# Design review: a minibinder against a lipoyl-binding domain-containing protein

The target is a lipoyl-binding domain-containing protein from Actinomycetota.

Target sequence: MAEITFALPDLGEGLQEATVLEWLVAEGDFVERNAPLVEVETTKSAVELPSPQSGTISRFHADEGATLEVGAPLITFTVSDDQAGIVGTVPVEEAPARRVRLRLPED

Starting binder: SITMRALIRAYIRLRDERPYDEAAQRRLLETFEILVREAIRRRDRYNIERLLRMARNIYEFFAGVNPARREEVRRLIRMLEAAQ

Computed backbone of the complex, before any changes:
Amino acid sequence: MAEITFALPDLGEGLQEATVLEWLVAEGDFVERNAPLVEVETTKSAVELPSPQSGTISRFHADEGATLEVGAPLITFTVSDDQAGIVGTVPVEEAPARRVRLRLPED
Amino acid sequence: SITMRALIRAYIRLRDERPYDEAAQRRLLETFEILVREAIRRRDRYNIERLLRMARNIYEFFAGVNPARREEVRRLIRMLEAAQ
């Protein structure tokens, strides 16, 4: 079992941040790769983000209403050895090498 | 129906577009209170905790733009905490 942390991905169009509108899954759920994970609001539109990995959700790093920058931690999964060994799947064994910087633009 | 998603979108638009619009501020707080009372009535622990986390964002927003409204948010926070 490995924990894998994924960041808010590049949203395109020069977008550098988004606000979490709604988690579409719960901590503890098993989700398949590409299942809907979360809806985020950008300056241009709401965007539904798919799961980058099959696995069990360990924790969310941002609550609904929180604003994240691209590259900030978003979600941590627990991935079984079974999923880590599948051909075409890239196991992500990382201690997140991240600086935890929460920006609260609402002030 | 009123949803958490709708609350958050209203908050984002108020914060980003018209932070000092008092009618929009009032509508946001009315929406928030409806969700708070519904979650408490249903003993919906999941949504009580979601609303508490959202309440921190709303509290900090009003601290900056309308301190009188901040106290209304504080009252709703106390209701949520009592129901945890």

All structures and binding effects here are predictions rather than measurements, and they may be mistaken.

## Design 1

The starting binder, the first incumbent, takes Y11->F, R50->K and F61->L, and computed binding goes down. In the incumbent, R50 on helix 3 forms a salt bridge with target E64, Y11 on helix 1 grazes target G65, and F61 has no stable partner. The mutant cannot be placed reliably on the target. Lysine keeps the charge but lacks arginine's reach and broad hydrogen-bonding group, so a poorer bridge is plausible, though the other mutations may contribute.

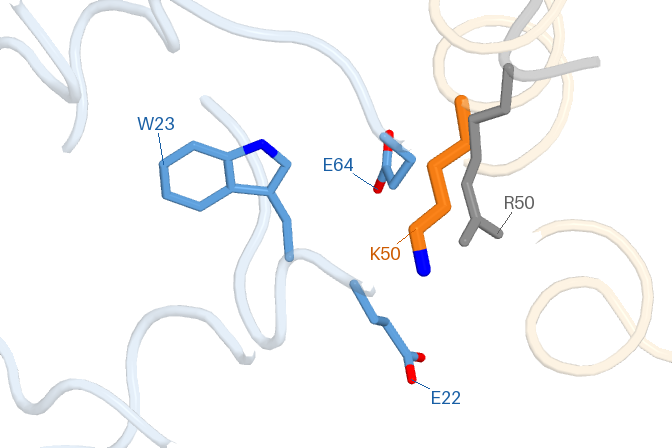
Binder R50->K, with the old side chain in gray, the new one in orange, and target E22, W23 and E64 in blue. Throughout, dashed lines are the polar contacts of just the one model drawn; only those that persist from model to model count as bonds in the text.

## Design 2

With R9->E, R50->K and R53->I, computed binding falls. All three binder arginines pair with target acids in the incumbent: R9 with E41, R50 with E64 and R53 with D63. Glutamate at position 9 would face a like charge, and isoleucine at 53 cannot form a salt bridge. No dependable pose emerges, which fits a loss of charge complementarity without showing which mutation matters most.

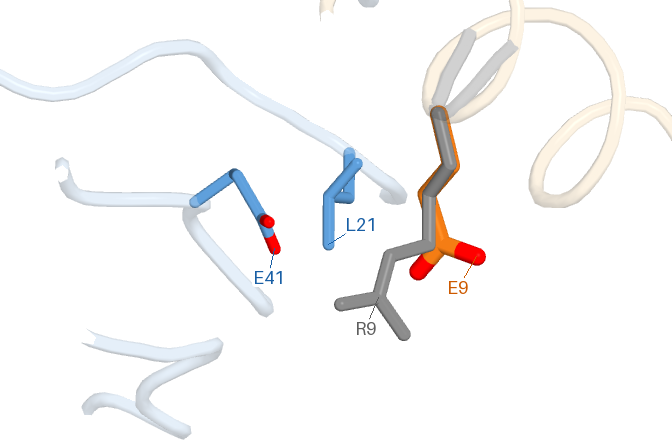
Binder R9->E, overlaid on the earlier pose beside target L21 and E41.

## Design 3

P67->A, in helix 4, leaves computed binding about level. Neither side chain holds a lasting contact with the target. The pose moves and binder R9 loses its packing against target L21, with no evident net cost. The incumbent keeps its proline.

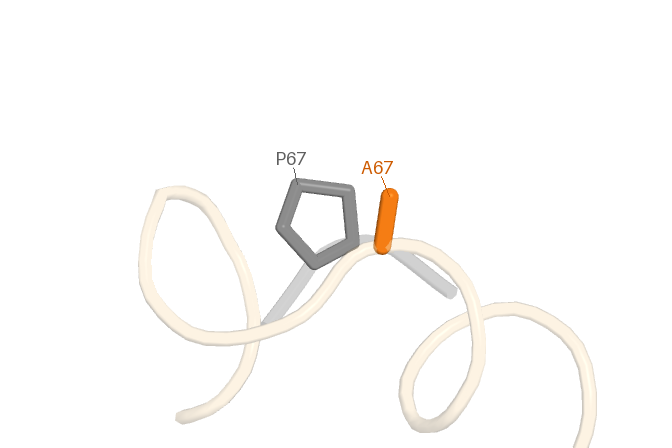
Binder P67->A, with the old binder overlaid on the new pose and no target residue near enough to draw.

## Design 4

The single mutation R15->Y sends computed binding down. In the incumbent, R15 on helix 1 only brushes target T19 and T67, yet the tyrosine version has no convincing placement. Such light contacts do not fully explain the result. A rigid aromatic ring may fit poorly where a flexible polar chain can approach the threonines.

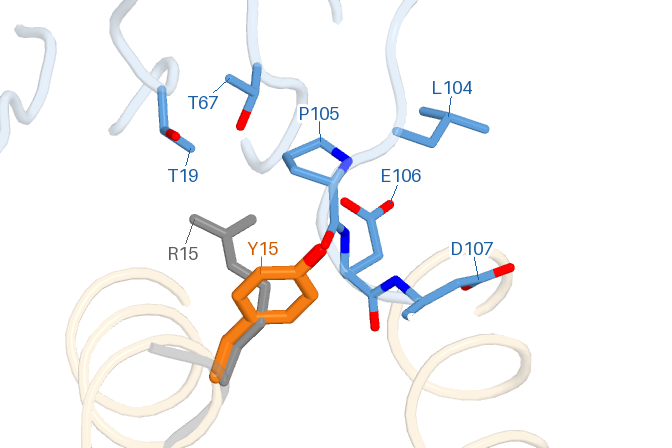
Binder R15->Y, overlaid on the earlier pose with target T19, T67 and L104 through D107.

## Design 5

M54->F, in helix 3, sends computed binding up sharply. The methionine only skims target E64 and G65, whereas the phenylalanine packs against G65. Glycine has no side chain, so its exposed backbone probably offers a good seat for a flat ring.

The pose also shifts. Binder R15 gains a hydrogen bond to target T19, and binder L52 and Y59 meet V100 and L104 in the target's C-terminal tail, while binder R5 comes away from target L21. The gain belongs to this one mutation, though it may act partly through that rearrangement. This design becomes the incumbent.

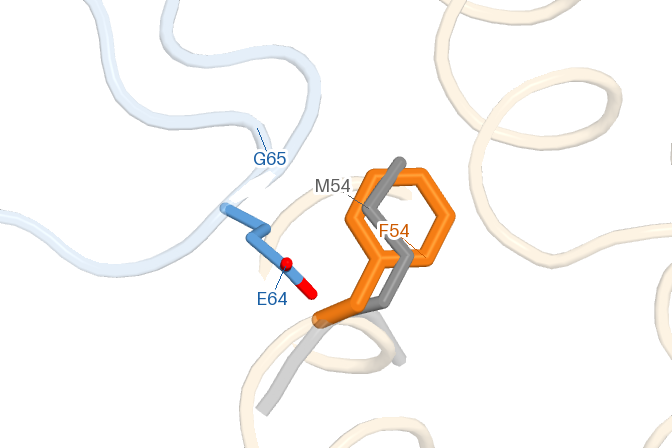
Binder M54->F beside target E64 and G65, with the old binder overlaid on the new pose.

## Design 6

Combining R15->K, I58->M and E71->R lowers computed binding. The incumbent's R15 hydrogen-bonds to target T19 and T67, but lysine makes only a glancing contact with T67. Binder position 58 stays off the interface. Replacing binder E71 removes a like-charge approach to target D107, but the pose moves and binder L52 and Y59 lose their packing on the tail. The missing hydrogen bonds are a likely cause, although this design does not isolate them.

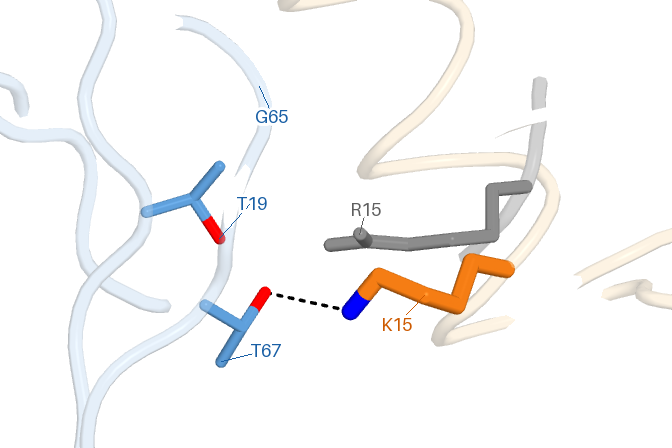
Binder R15->K with target T19, G65 and T67.

## Design 7

With M4->I, E49->R and R74->D, computed binding goes up. Binder position 4 lightly touches target E64 both before and after. Binder E49 and R74 lie against target V100 and L104 respectively, and their replacements keep neither contact. As the pose shifts, binder L52 and Y59 also leave the tail, while binder R5 returns to target L21.

Tail packing therefore appears dispensable. The restored L21 contact may help, but no individual mutation can take the credit. All three carry forward.

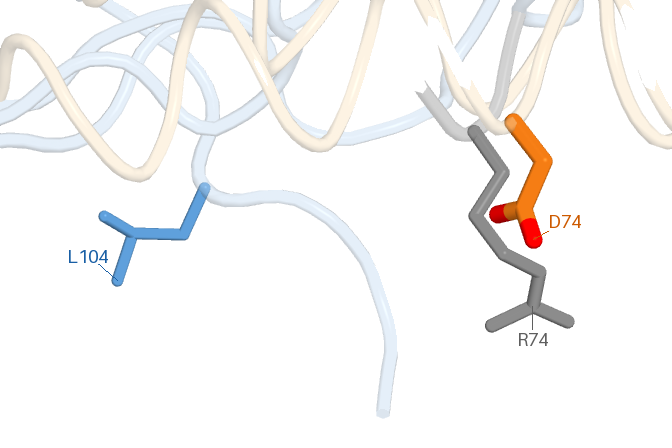
Binder R74->D with target L104.

## Design 8

Under I8->W, R9->N and F54->S, computed binding drops steeply. In the incumbent, I8 rests against target L21 and E64, R9 lies along target L21 and bridges to E41, and F54 covers target G65. Tryptophan may crowd the first site, asparagine is short and uncharged, and serine gives up the ring that helped in design 5. The mutant has no trustworthy pose, and any of these changes could be responsible.

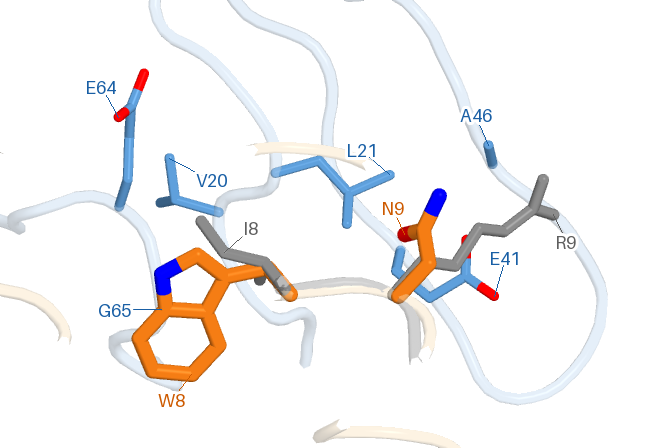
Binder I8->W and R9->N, overlaid on the earlier pose with target V20, L21, E41, A46, E64 and G65.

## Design 9

I2->L, I8->V and E38->R together raise computed binding. Only binder position 8 is in steady contact, and the smaller valine preserves the packing against target L21 and E64. Elsewhere on helix 1, R5 gains contact with target E22, Y11 settles against target G65, and R13 forms a salt bridge with target E41. Trimming position 8 might let the helix sit more snugly, though the other mutations could act indirectly, for instance through net charge. The new incumbent carries all three.

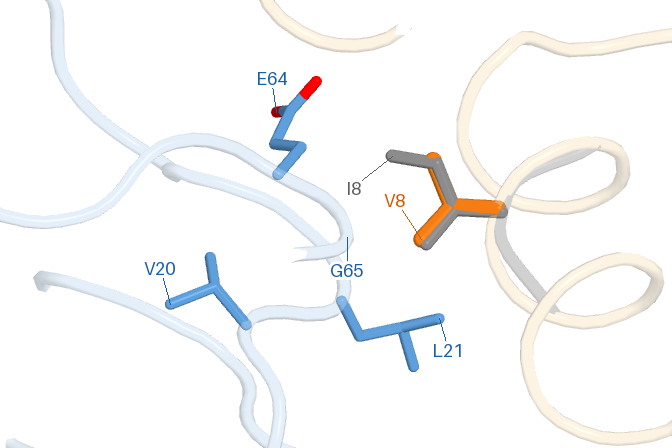
Binder I8->V among target V20, L21, E64 and G65, with the old binder overlaid on the new pose.

## Design 10

N57->F, in helix 3, moves computed binding up. The asparagine hydrogen-bonds to the backbone of target E64 and touches G65. Phenylalanine gives up that bond and spreads across target G65 and A66, one helical turn from binder F54. Broader nonpolar cover of these small residues seems to outweigh the losses, which also include binder Y11's packing on G65 and the salt bridges from binder R49 and R53 to target E27. F57 joins the incumbent.

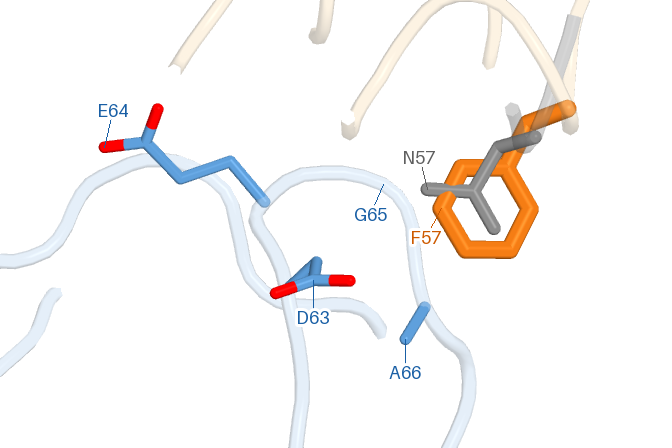
Binder N57->F with target D63, E64, G65 and A66.

## Design 11

With R15->K, A23->E and I58->M, computed binding goes down. Lysine again trades the hydrogen bonds to target T19 and T67 for a faint touch on T67. Binder positions 23 and 58 make no stable contact, and new packing between binder F57 and target D63 does not make up the difference. The repeat suggests that the threonines need arginine's branched hydrogen-bond donor, although I58->M accompanies the lysine both times.

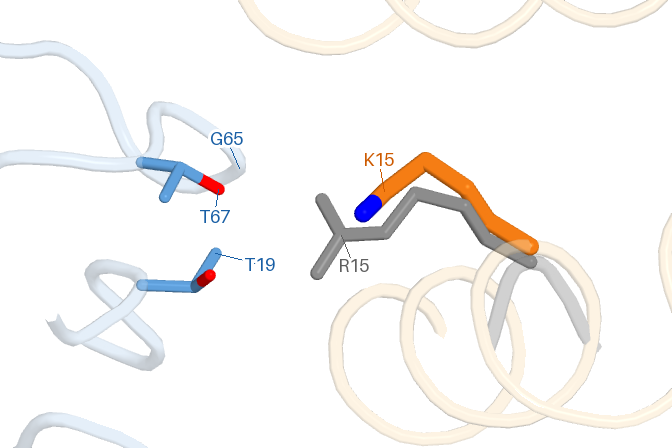
Binder R15->K beside target T19, G65 and T67.

## Design 12

F32->M, I58->M and E81->R leave computed binding essentially unchanged. These positions, on binder helices 2, 3 and 4, do not engage the target before or after, and the incumbent stands. Because I58->M is tolerated in this company, R15->K becomes the stronger suspect in designs 6 and 11.

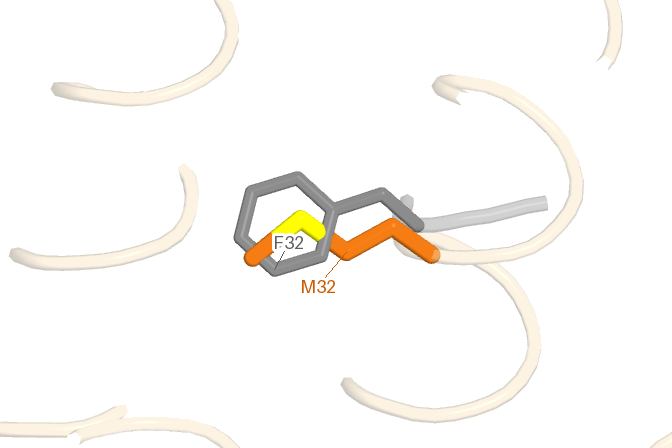
Binder F32->M, with no target residue close enough to show.

## Design 13

After A23->E, T31->D and F57->I, computed binding holds about steady. The new acids on helix 2 find no lasting partner, while binder I57 covers target G65 and A66 as the phenylalanine does. Position 57 thus appears to need hydrophobic bulk more than aromaticity. None of the mutations is kept.

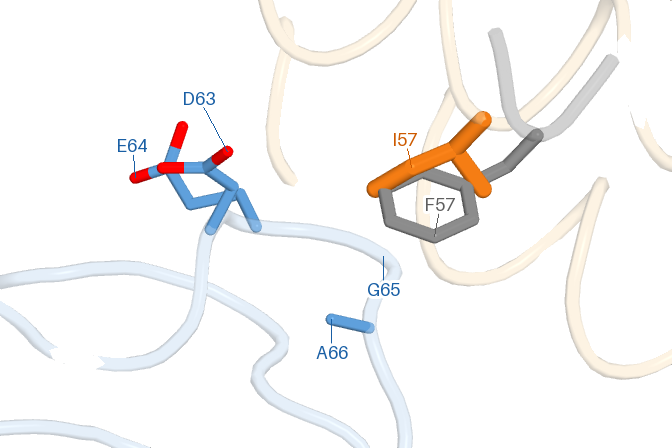
Binder F57->I with target D63, E64, G65 and A66.

## Design 14

G64->K, in binder helix 3, makes no appreciable difference to computed binding. Neither residue has a persistent target contact. Even against an acidic site, an extra positive charge seems to offer little here without a partner, and the incumbent remains.

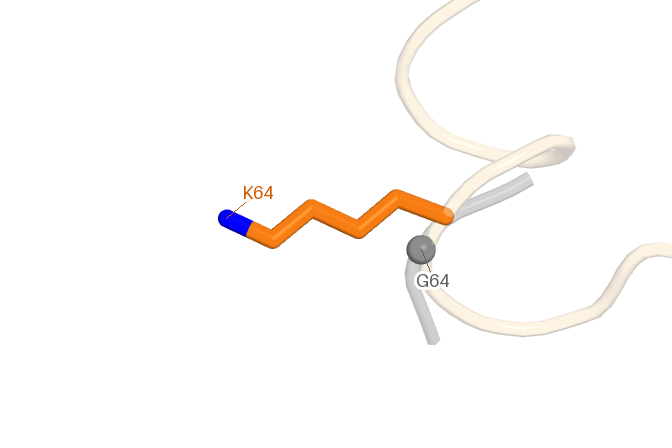
Binder G64->K, with no target residue within drawing distance.

## Design 15

R5->E, R56->K and F57->A bring computed binding down a long way. The incumbent's R5 lies against target L21 and E22 and pairs with E39, so glutamate would put a negative charge among acids. Alanine at binder position 57 would cover much less of target G65 and A66. Binder R56 only grazes target D63, making its conservative replacement the least likely cause. The mutant's placement is uncertain, and the effects cannot be separated.

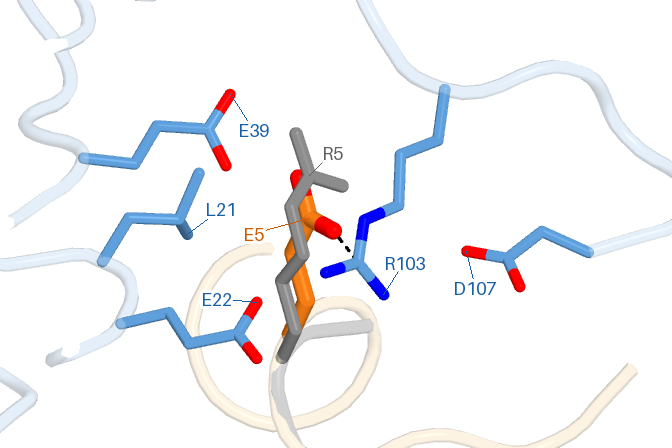
Binder R5->E with target L21, E22, E39, R103 and D107.

## Design 16

With R15->M, R50->M and R56->Y, computed binding falls heavily. In the incumbent, R15 hydrogen-bonds to target T19 and T67, R50 bridges to target E22 and E64, and R56 just reaches target D63. Methionine retains much of arginine's length but lacks its charge and hydrogen-bond donors. No reliable pose results, which suggests that the polar tips matter, although the loss belongs to the three mutations jointly.

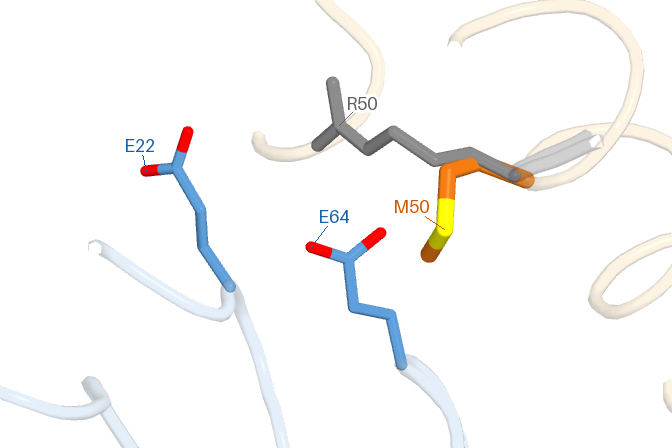
Binder R50->M, overlaid on the earlier pose beside target E22 and E64.

## The final design

Design 10 is the best overall, with a confidently modelled interface and computed binding far above the start. It carries I2->L, M4->I, I8->V, E38->R, E49->R, M54->F, N57->F and R74->D.

Final binder: SLTIRALVRAYIRLRDERPYDEAAQRRLLETFEILVRRAIRRRDRYNIRRLLRFARFIYEFFAGVNPARREEVDRLIRMLEAAQ

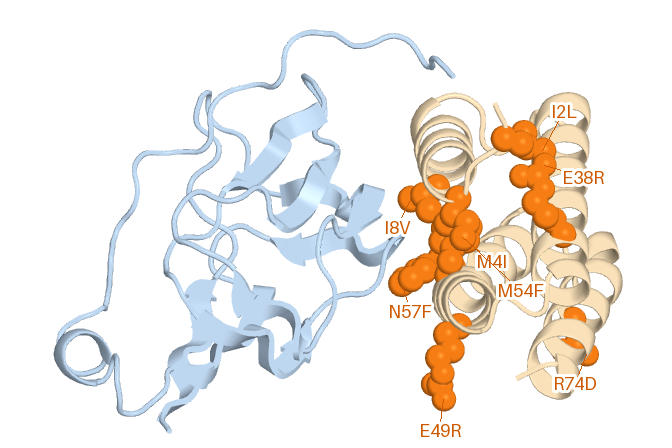
The final complex, with the target in pale blue, the binder in pale orange and side chains that differ from the start as orange spheres.

## What this target wants

The predictions favor nonpolar packing from binder helices 1 and 3, surrounded by arginines. On helix 3, F54 over target G65 gives the largest gain traced to a single mutation, and position 57 suits a bulky hydrophobe, phenylalanine or apparently isoleucine, across target G65 and A66. On helix 1, modest aliphatic side chains do the packing: V8 against target L21 and E64, and I12, never varied here, against target T19, L21 and E41.

Around that center, the predictions favor arginines with specific partners. Binder R5 pairs with target E39, binder R9 and R13 with target E41, and binder R50 with target E22 and E64. Binder R53 lies against target D63, and binder R15 donates hydrogen bonds to target T19 and T67.

The changes to avoid in the binder are acids at 5 or 9, replacement of R15 or R50 even by lysine, a very large residue at 8, and small residues at 54 or 57. Most of these warnings are inferred from combined mutations. Contacts with the target's tail appear optional, so the predicted priority is to keep target L21, G65 and A66 covered while arginines meet the neighboring acids and threonines.